# Designing a nanobody against an archaeal uL15/eL18 protein

A lysine on a strand of the target sits at the heart of this site, offering both a hydrocarbon stem to lean on and a charged tip to pair with. The target is a large ribosomal subunit protein uL15/eL18 domain-containing protein from Candidatus Pacearchaeota, and the binder is a 124-residue nanobody. All structures and effects on binding here are computed, not measured.

Target sequence: MNKVKIERKLRRKTDPSLVSTIITSKKNPAWIKISHIISGPRRRKIALNLDEISAQCKDGESVLVPGKVLGTGNLDKKLKIVALHFSESAREKLKKSKIEMLHIDEEMKKNPHAKDIKILTERK

Starting nanobody: QVKLEESGGGSVQTGGSLRLTCAASGRTFSDYSMGWFRQAPGKEREFVSGISWNGGGTGYADSVKGRFTISRDNAKNTVDLQMNSLKPEDTAIYYCAATLFLSLQRNAKYYDYWGQGTQVTVSS

Modelled complex:
Amino acid sequence: MNKVKIERKLRRKTDPSLVSTIITSKKNPAWIKISHIISGPRRRKIALNLDEISAQCKDGESVLVPGKVLGTGNLDKKLKIVALHFSESAREKLKKSKIEMLHIDEEMKKNPHAKDIKILTERK
Amino acid sequence: QVKLEESGGGSVQTGGSLRLTCAASGRTFSDYSMGWFRQAPGKEREFVSGISWNGGGTGYADSVKGRFTISRDNAKNTVDLQMNSLKPEDTAIYYCAATLFLSLQRNAKYYDYWGQGTQVTVSS
Repeated sequence: MNKVKIERKLRRKTDPSLVSTIITSKKNPAWIKISHIISGPRRRKIALNLDEISAQCKDGESVLVPGKVLGTGNLDKKLKIVALHFSESAREKLKKSKIEMLHIDEEMKKNPHAKDIKILTERK
Repeated sequence: QVKLEESGGGSVQTGGSLRLTCAASGRTFSDYSMGWFRQAPGKEREFVSGISWNGGGTGYADSVKGRFTISRDNAKNTVDLQMNSLKPEDTAIYYCAATLFLSLQRNAKYYDYWGQGTQVTVSS
């Protein structure tokens, strides 16, 4: 799919925030991997529960889910979690545990070189 | 999860060459940046070379720069380290490692998956 076709498809998406995130990340070489994931079909398949995130992370890490974070299970580690979307139950649990939640846009602004960010795409 | 297995180690005389291959199993090999580390007896594990998830960035320890070349083939799920002009101080166990972090990592603590290692011995 060439650039013109990608841009037309992006304009038809129902979420203007997602379109903006894709465009912004594509212009930044450090974030182009994330742009590739969220602009394609993998984005819809990436939905991780809190226990799945906990199992793949170490204490103190910054973790990016290029999709959705869901609220099943518990997160027993001190993390920063970056994602496109957090379910209401995930938000409630993470707020209660005082775990920092960020949208990908916010992380790109704060961390334009993508330093020390772990990417999670697989369940478990 | 990715599983890593090194091969190509062995004994060689000073000035010789060896090619190490790291074979990865897993559907998402291209999600990982990869590194080679080595550990000589009585010494700490040290960074040798690294390559980004898409092959666009490489790094080398000063002690191997110009002599070693890292490459990857995401279709074959392999990372190679071509080692030329070998010296006795290159004698070590060589480890392949994978990281989910976006940026290329030189510190071993950022690597999540490790191979079992392969011995390289360089005699005078």

Numbering is sequential along each chain, with no antibody scheme. The lysine is target K118, met by L100, F101 and D112 of the binder's CDR3 loop. Binder L100 and L102 form backbone hydrogen bonds with target I119 and I117, while CDR1 reaches target K33, R42 and E122. Each variant is built on and compared with the template, the best design so far.

## The centre of CDR3 and its surroundings

What does F101Y do in CDR3?

Result: The variant is a better predicted binder and becomes the template. The ring still rests against target D116, I117 and K118, and its new hydroxyl hydrogen-bonds to target E61. That bond probably outweighs the loss of packing between binder Y110 and target D116.

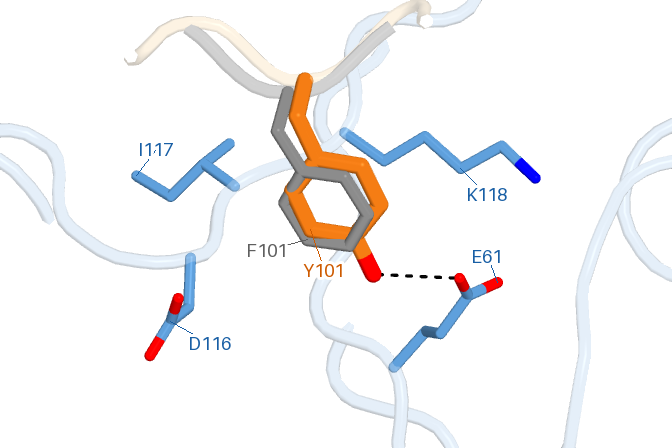
F101Y, with the old side chain in gray, the new in orange, and target E61, D116, I117 and K118 in blue. The close-ups each come from a single predicted structure, whose polar contacts are dashed; only those that persist from model to model count as bonds in the text.

What happens when D31P and Y32L in CDR1 join Y101Q and L102E in CDR3?

Result: This is a far poorer predicted binder. It cannot be placed reliably on the target, so only the old contacts offer clues. The mutations remove the ring at 101 and the D31 charge that pairs with target R42, and put an acid where L102 meets nonpolar target A114 and I119.

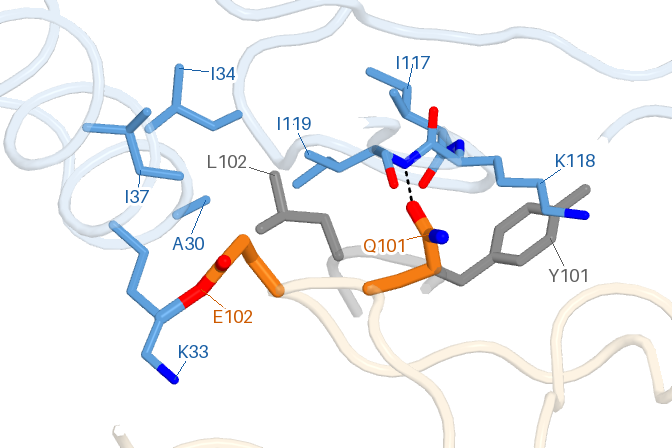
L102E and Y101Q, shown with target K33, I34, I117, K118 and I119.

How do T28I and D31P in CDR1 fare with Y101A and Y110I in CDR3?

Result: They make a much poorer predicted binder, with an uncertain position on the target. Isoleucine cannot reproduce the hydrogen bond from T28 to target E122, proline lacks the charge of D31, and alanine lacks the ring of Y101. Any of these could contribute.

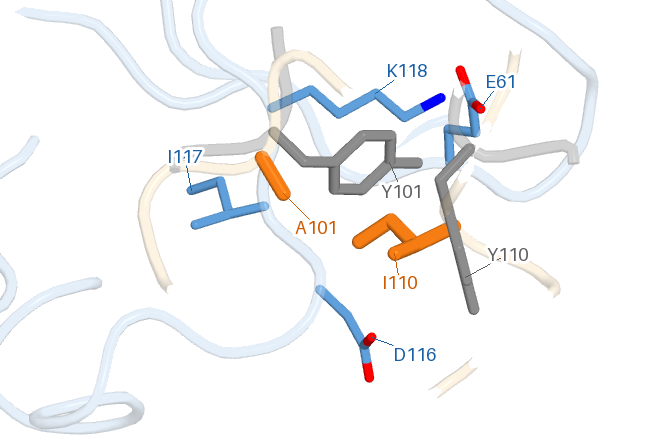
Y101A and Y110I beside target E61, D116, I117 and K118.

What is the effect of L102Y alone?

Result: The nanobody becomes a far poorer predicted binder. L102 fits among target K33, A114 and I119 while its backbone bonds to target I117. Tyrosine may be too bulky or polar for that space, though no dependable structure shows this.

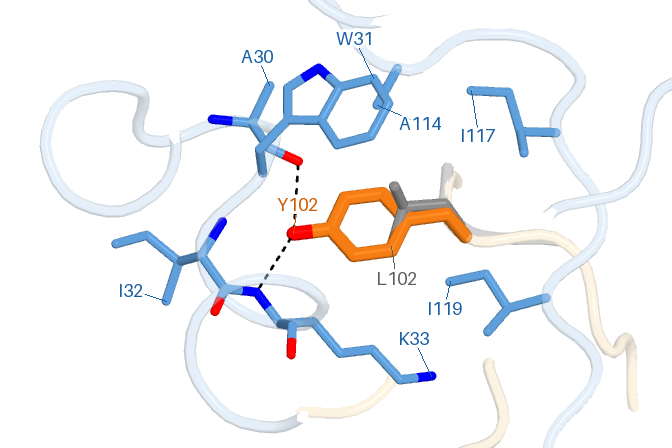
L102Y among target A30, K33, A114, I117 and I119.

What follows from Y101E with D112V, both in CDR3?

Result: A much poorer predicted binder emerges, with no reliable placement. Glutamate replaces a ring lying beside acidic target E61 and D116, which suggests repulsion. Valine also cannot keep the salt bridge from D112 to target K118.

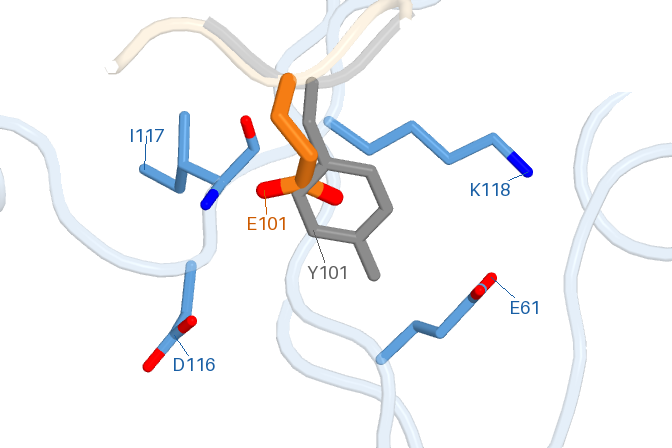
Y101E with target E61, D116, I117 and K118.

How does T28M in CDR1 combine with Y101L?

Result: The pair gives a far poorer predicted binder. M28 still touches target E122, and L101 still lies against target D116, I117 and K118, but the hydrogen bonds from these positions to E122 and E61 vanish. New contacts from binder L100 to target I119 and binder D112 to target K58 apparently fail to compensate.

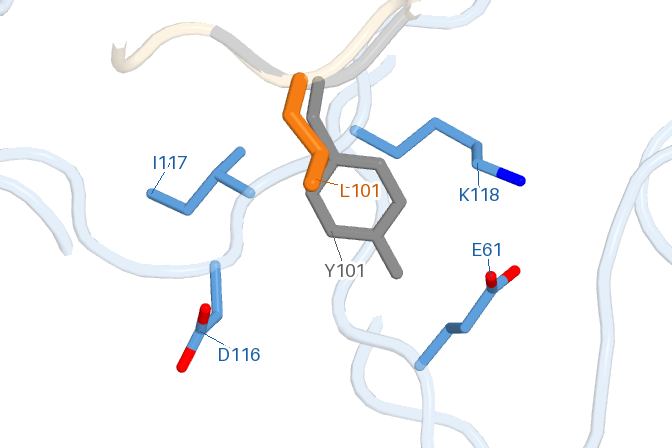
Y101L near target E61, D116, I117 and K118.

## The charged flanks of CDR3

What does the charge reversal D112K do in CDR3?

Result: It yields a poorer predicted binder. The salt bridge to target K118 disappears, and K112 finds no lasting partner. This single mutation suggests that an acid is useful opposite the target's lysine.

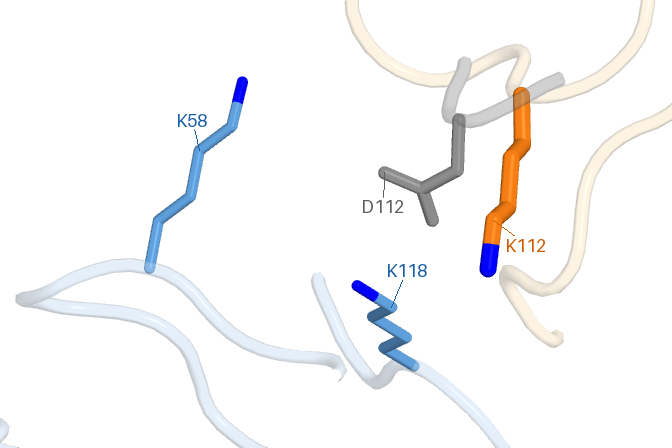
D112K with target K58 and K118.

What comes of G56D in CDR2 with S103D in CDR3?

Result: The variant is a better predicted binder, and both mutations enter the template. S103 only grazes the target, whereas D103 lies against target K115, forms a salt bridge with it and hydrogen-bonds to the backbone of target D116, despite that residue's like charge. Binder Q105 also gains a hydrogen bond to D116. Since D56 makes no consistent contact, D103 is the likelier cause, but it is not tested alone.

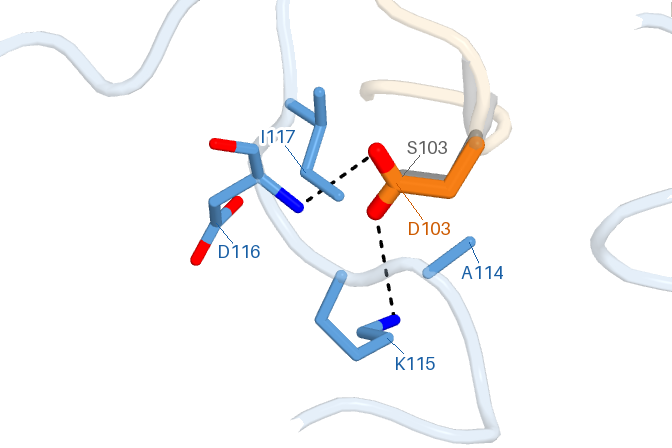
S103D beside target A114, K115, D116 and I117.

How does S33N in CDR1 fare with L102I, Q105K and K109R in CDR3?

Result: Together they make a better predicted binder, and all four are carried forward. I102 keeps the backbone bond and trades side-chain contact with target K33 for target I34 and I117, a more hydrophobic setting. K105 turns the hydrogen bond with target D116 into a salt bridge. Either could explain the gain. Binder N33 has no stable contact, R109 only brushes target K58, and L100 loses its packing with target K118.

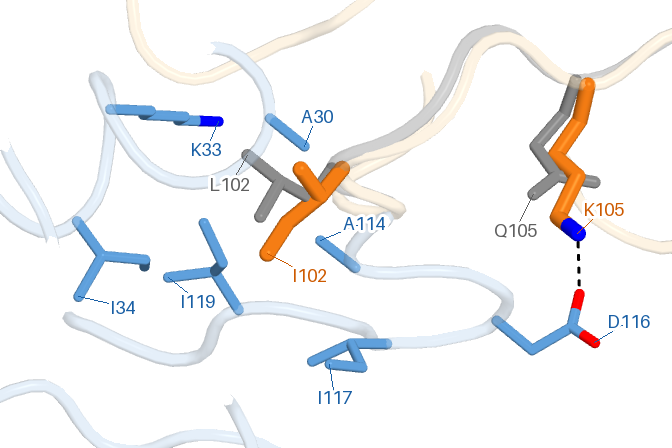
L102I and Q105K with target K33, I34, A114, D116, I117 and I119.

What does K105R change in CDR3?

Result: Arginine gives a poorer predicted binder. The salt bridge to target D116 survives, but binder D103 loses its packing with target K115 and its bond to the D116 backbone. The larger charged group may disturb this neighbour.

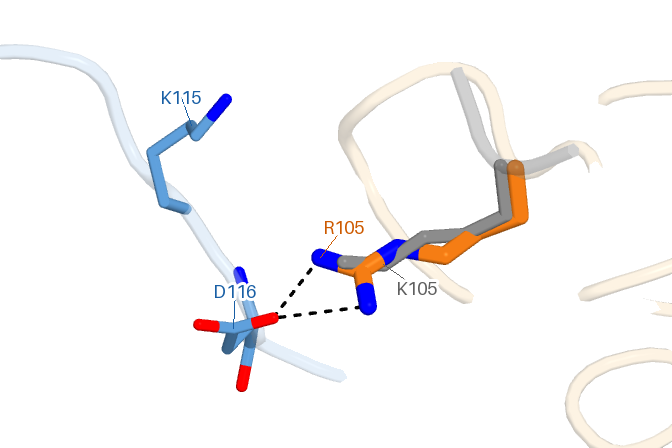
K105R next to target K115 and D116.

## CDR1 and CDR2 alongside CDR3

What happens with Y32M in CDR1, W53Y in CDR2, and Y101L and D103Y in CDR3?

Result: The variant is a far poorer predicted binder, and its docking is unresolved. In the template, W53 leans on target K33, Y101 bonds to target E61, and D103 sits against target K115. Leucine cannot bond to E61, but the loss cannot be assigned to one mutation.

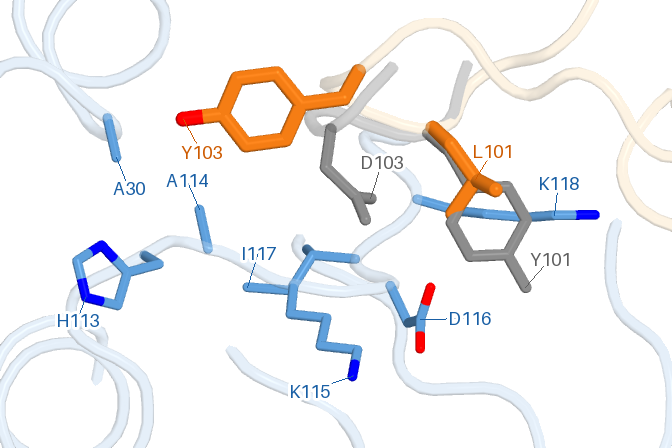
Y101L and D103Y with target A114, K115, D116, I117 and K118.

What about D31G in CDR1 with Y101V, D112T and Y113F in CDR3?

Result: This is a much poorer predicted binder, lacking a trustworthy structure. It gives up the ring at 101 and the acids that pair with target R42, K58 and K118. Those losses probably matter more than the change at binder Y113, which has no persistent target contact.

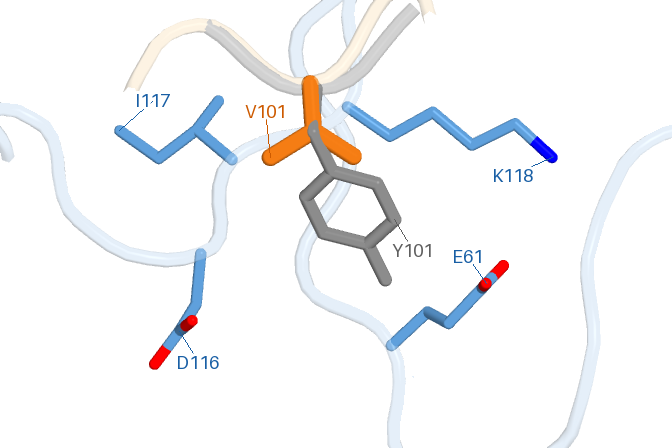
Y101V beside target E61, D116, I117 and K118.

How does R27K in CDR1 compare?

Result: It is about as good a predicted binder as the template, which keeps R27. Arginine rests against target E122, while lysine scarcely reaches it. That packing seems to matter little, at least while the positive charge remains.

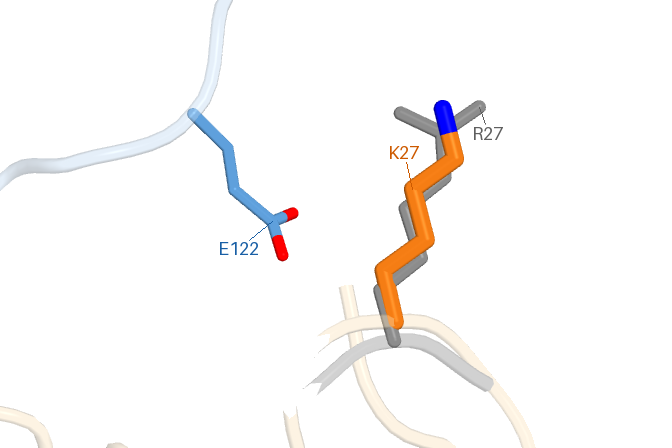
R27K and target E122.

What do T28I in CDR1 and D103F in CDR3 do together?

Result: They produce a poorer predicted binder. I28 exchanges the hydrogen bond to target E122 for contact with target R42, and F103 leaves target K115 and D116 for A30 and A114. Binder L100 regains packing with target K118, while I102 loses it with target I117. The new packing appears not to repay the lost polar bonds.

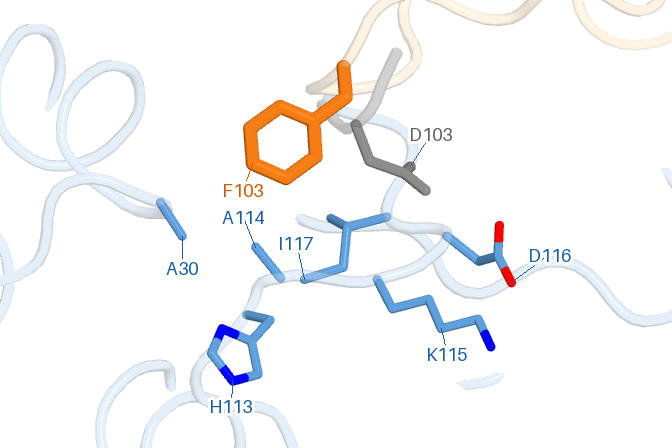
D103F among target A30, A114, K115 and D116.

## CDR3 along the target loop around D116

What is the effect of Y101H, D103G, D112L and Y113I, all in CDR3?

Result: The outcome is a far poorer predicted binder, with no credible arrangement on the target. Histidine has a shorter reach toward target E61 than tyrosine, and the acids facing target K115, K58 and K118 are gone. Their separate costs are unknown.

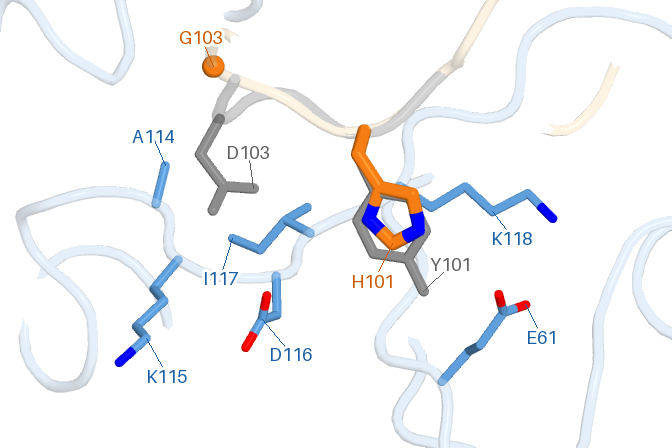
Y101H and D103G with target E61, K115, D116 and K118.

How does D31Y in CDR1 fare with Y101W, D103W and K105Y in CDR3?

Result: These aromatics make a much poorer predicted binder. All still touch the target: Y31 reaches I37 and T121, W101 covers the old tyrosine site, W103 bonds to the backbone of H113 and A114, and Y105 bonds to D116. Missing are the salt bridges to target R42 and D116 and the hydrogen bond to E61, suggesting that bulk cannot replace matched polar groups.

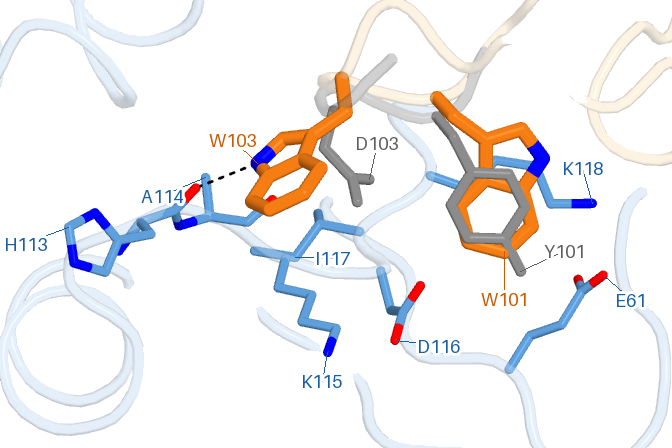
Y101W and D103W with target E61, H113, A114, K115 and D116.

What happens when D103S and K105Q restore two starting residues of CDR3?

Result: The variant is a poorer predicted binder. S103 only skims the target loop from H113 to D116, and Q105 hardly meets D116. This supports a contribution from the D103 and K105 pair without separating the two.

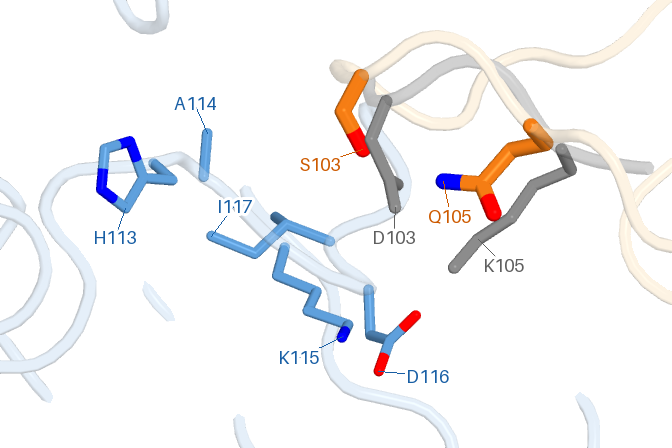
D103S and K105Q along target H113, A114, K115, D116 and I117.

What do Y101K and Y113R do in CDR3?

Result: They give a poorer predicted binder. K101 forms salt bridges with target E61 and D116 but loses contact with I117, and binder D112 loses its bridge to target K118. R113 finds no regular partner. Complementary charge at 101 may not make up for the ring, although R113 could also affect neighbouring D112.

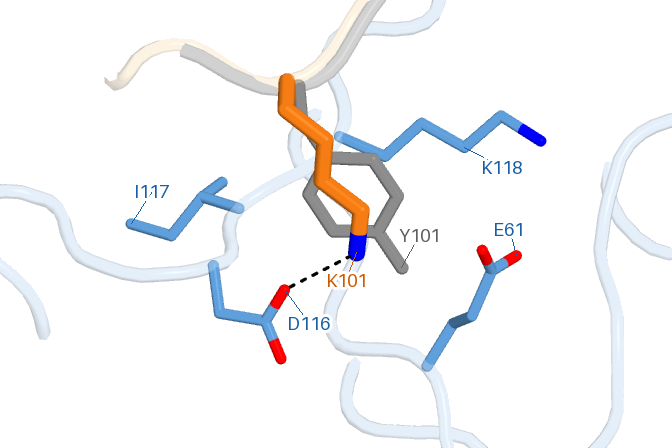
Y101K beside target E61, D116, I117 and K118.

## The whole interface

The best design carries S33N, G56D, F101Y, L102I, S103D, Q105K and K109R. It is a far better predicted binder than the starting nanobody, and its interface is modelled with confidence.

Final nanobody: QVKLEESGGGSVQTGGSLRLTCAASGRTFSDYNMGWFRQAPGKEREFVSGISWNGDGTGYADSVKGRFTISRDNAKNTVDLQMNSLKPEDTAIYYCAATLYIDLKRNARYYDYWGQGTQVTVSS

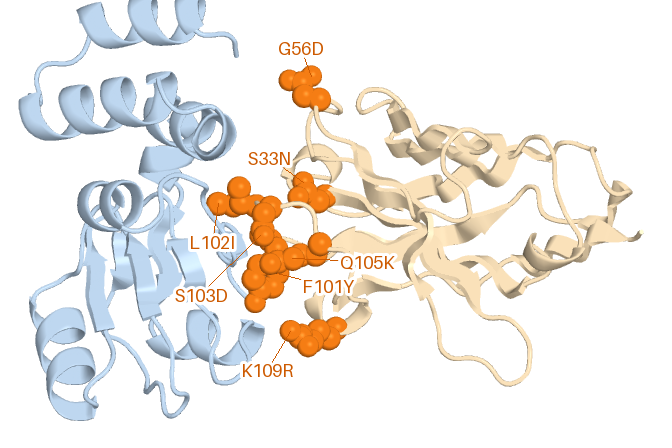
The final complex, with the target pale blue, the binder pale orange and side chains that differ from the start as orange spheres.

The predictions favor a CDR3 whose backbone at 100 and 102 pairs with target I119 and I117. Binder position 101 does best with tyrosine, which lays a ring across target D116 to K118 and offers a hydroxyl to E61. Every variant replacing it fares worse, though each also carries other mutations. Position 102 suits a branched aliphatic residue, isoleucine in the best design, and tyrosine there is strongly disfavored.

Around this core, the predictions favor matched polar groups: aspartate at 103 beside target K115, lysine rather than arginine at 105 for target D116, and aspartate at 112 for target K58 and K118. In CDR1 they favor keeping T28 for target E122 and D31 for target R42, on evidence from combined mutations only, while position 27 accepts arginine or lysine. They argue against reversing the charge at 112, crowding position 102, or trading hydrogen bonds and salt bridges for hydrophobic bulk.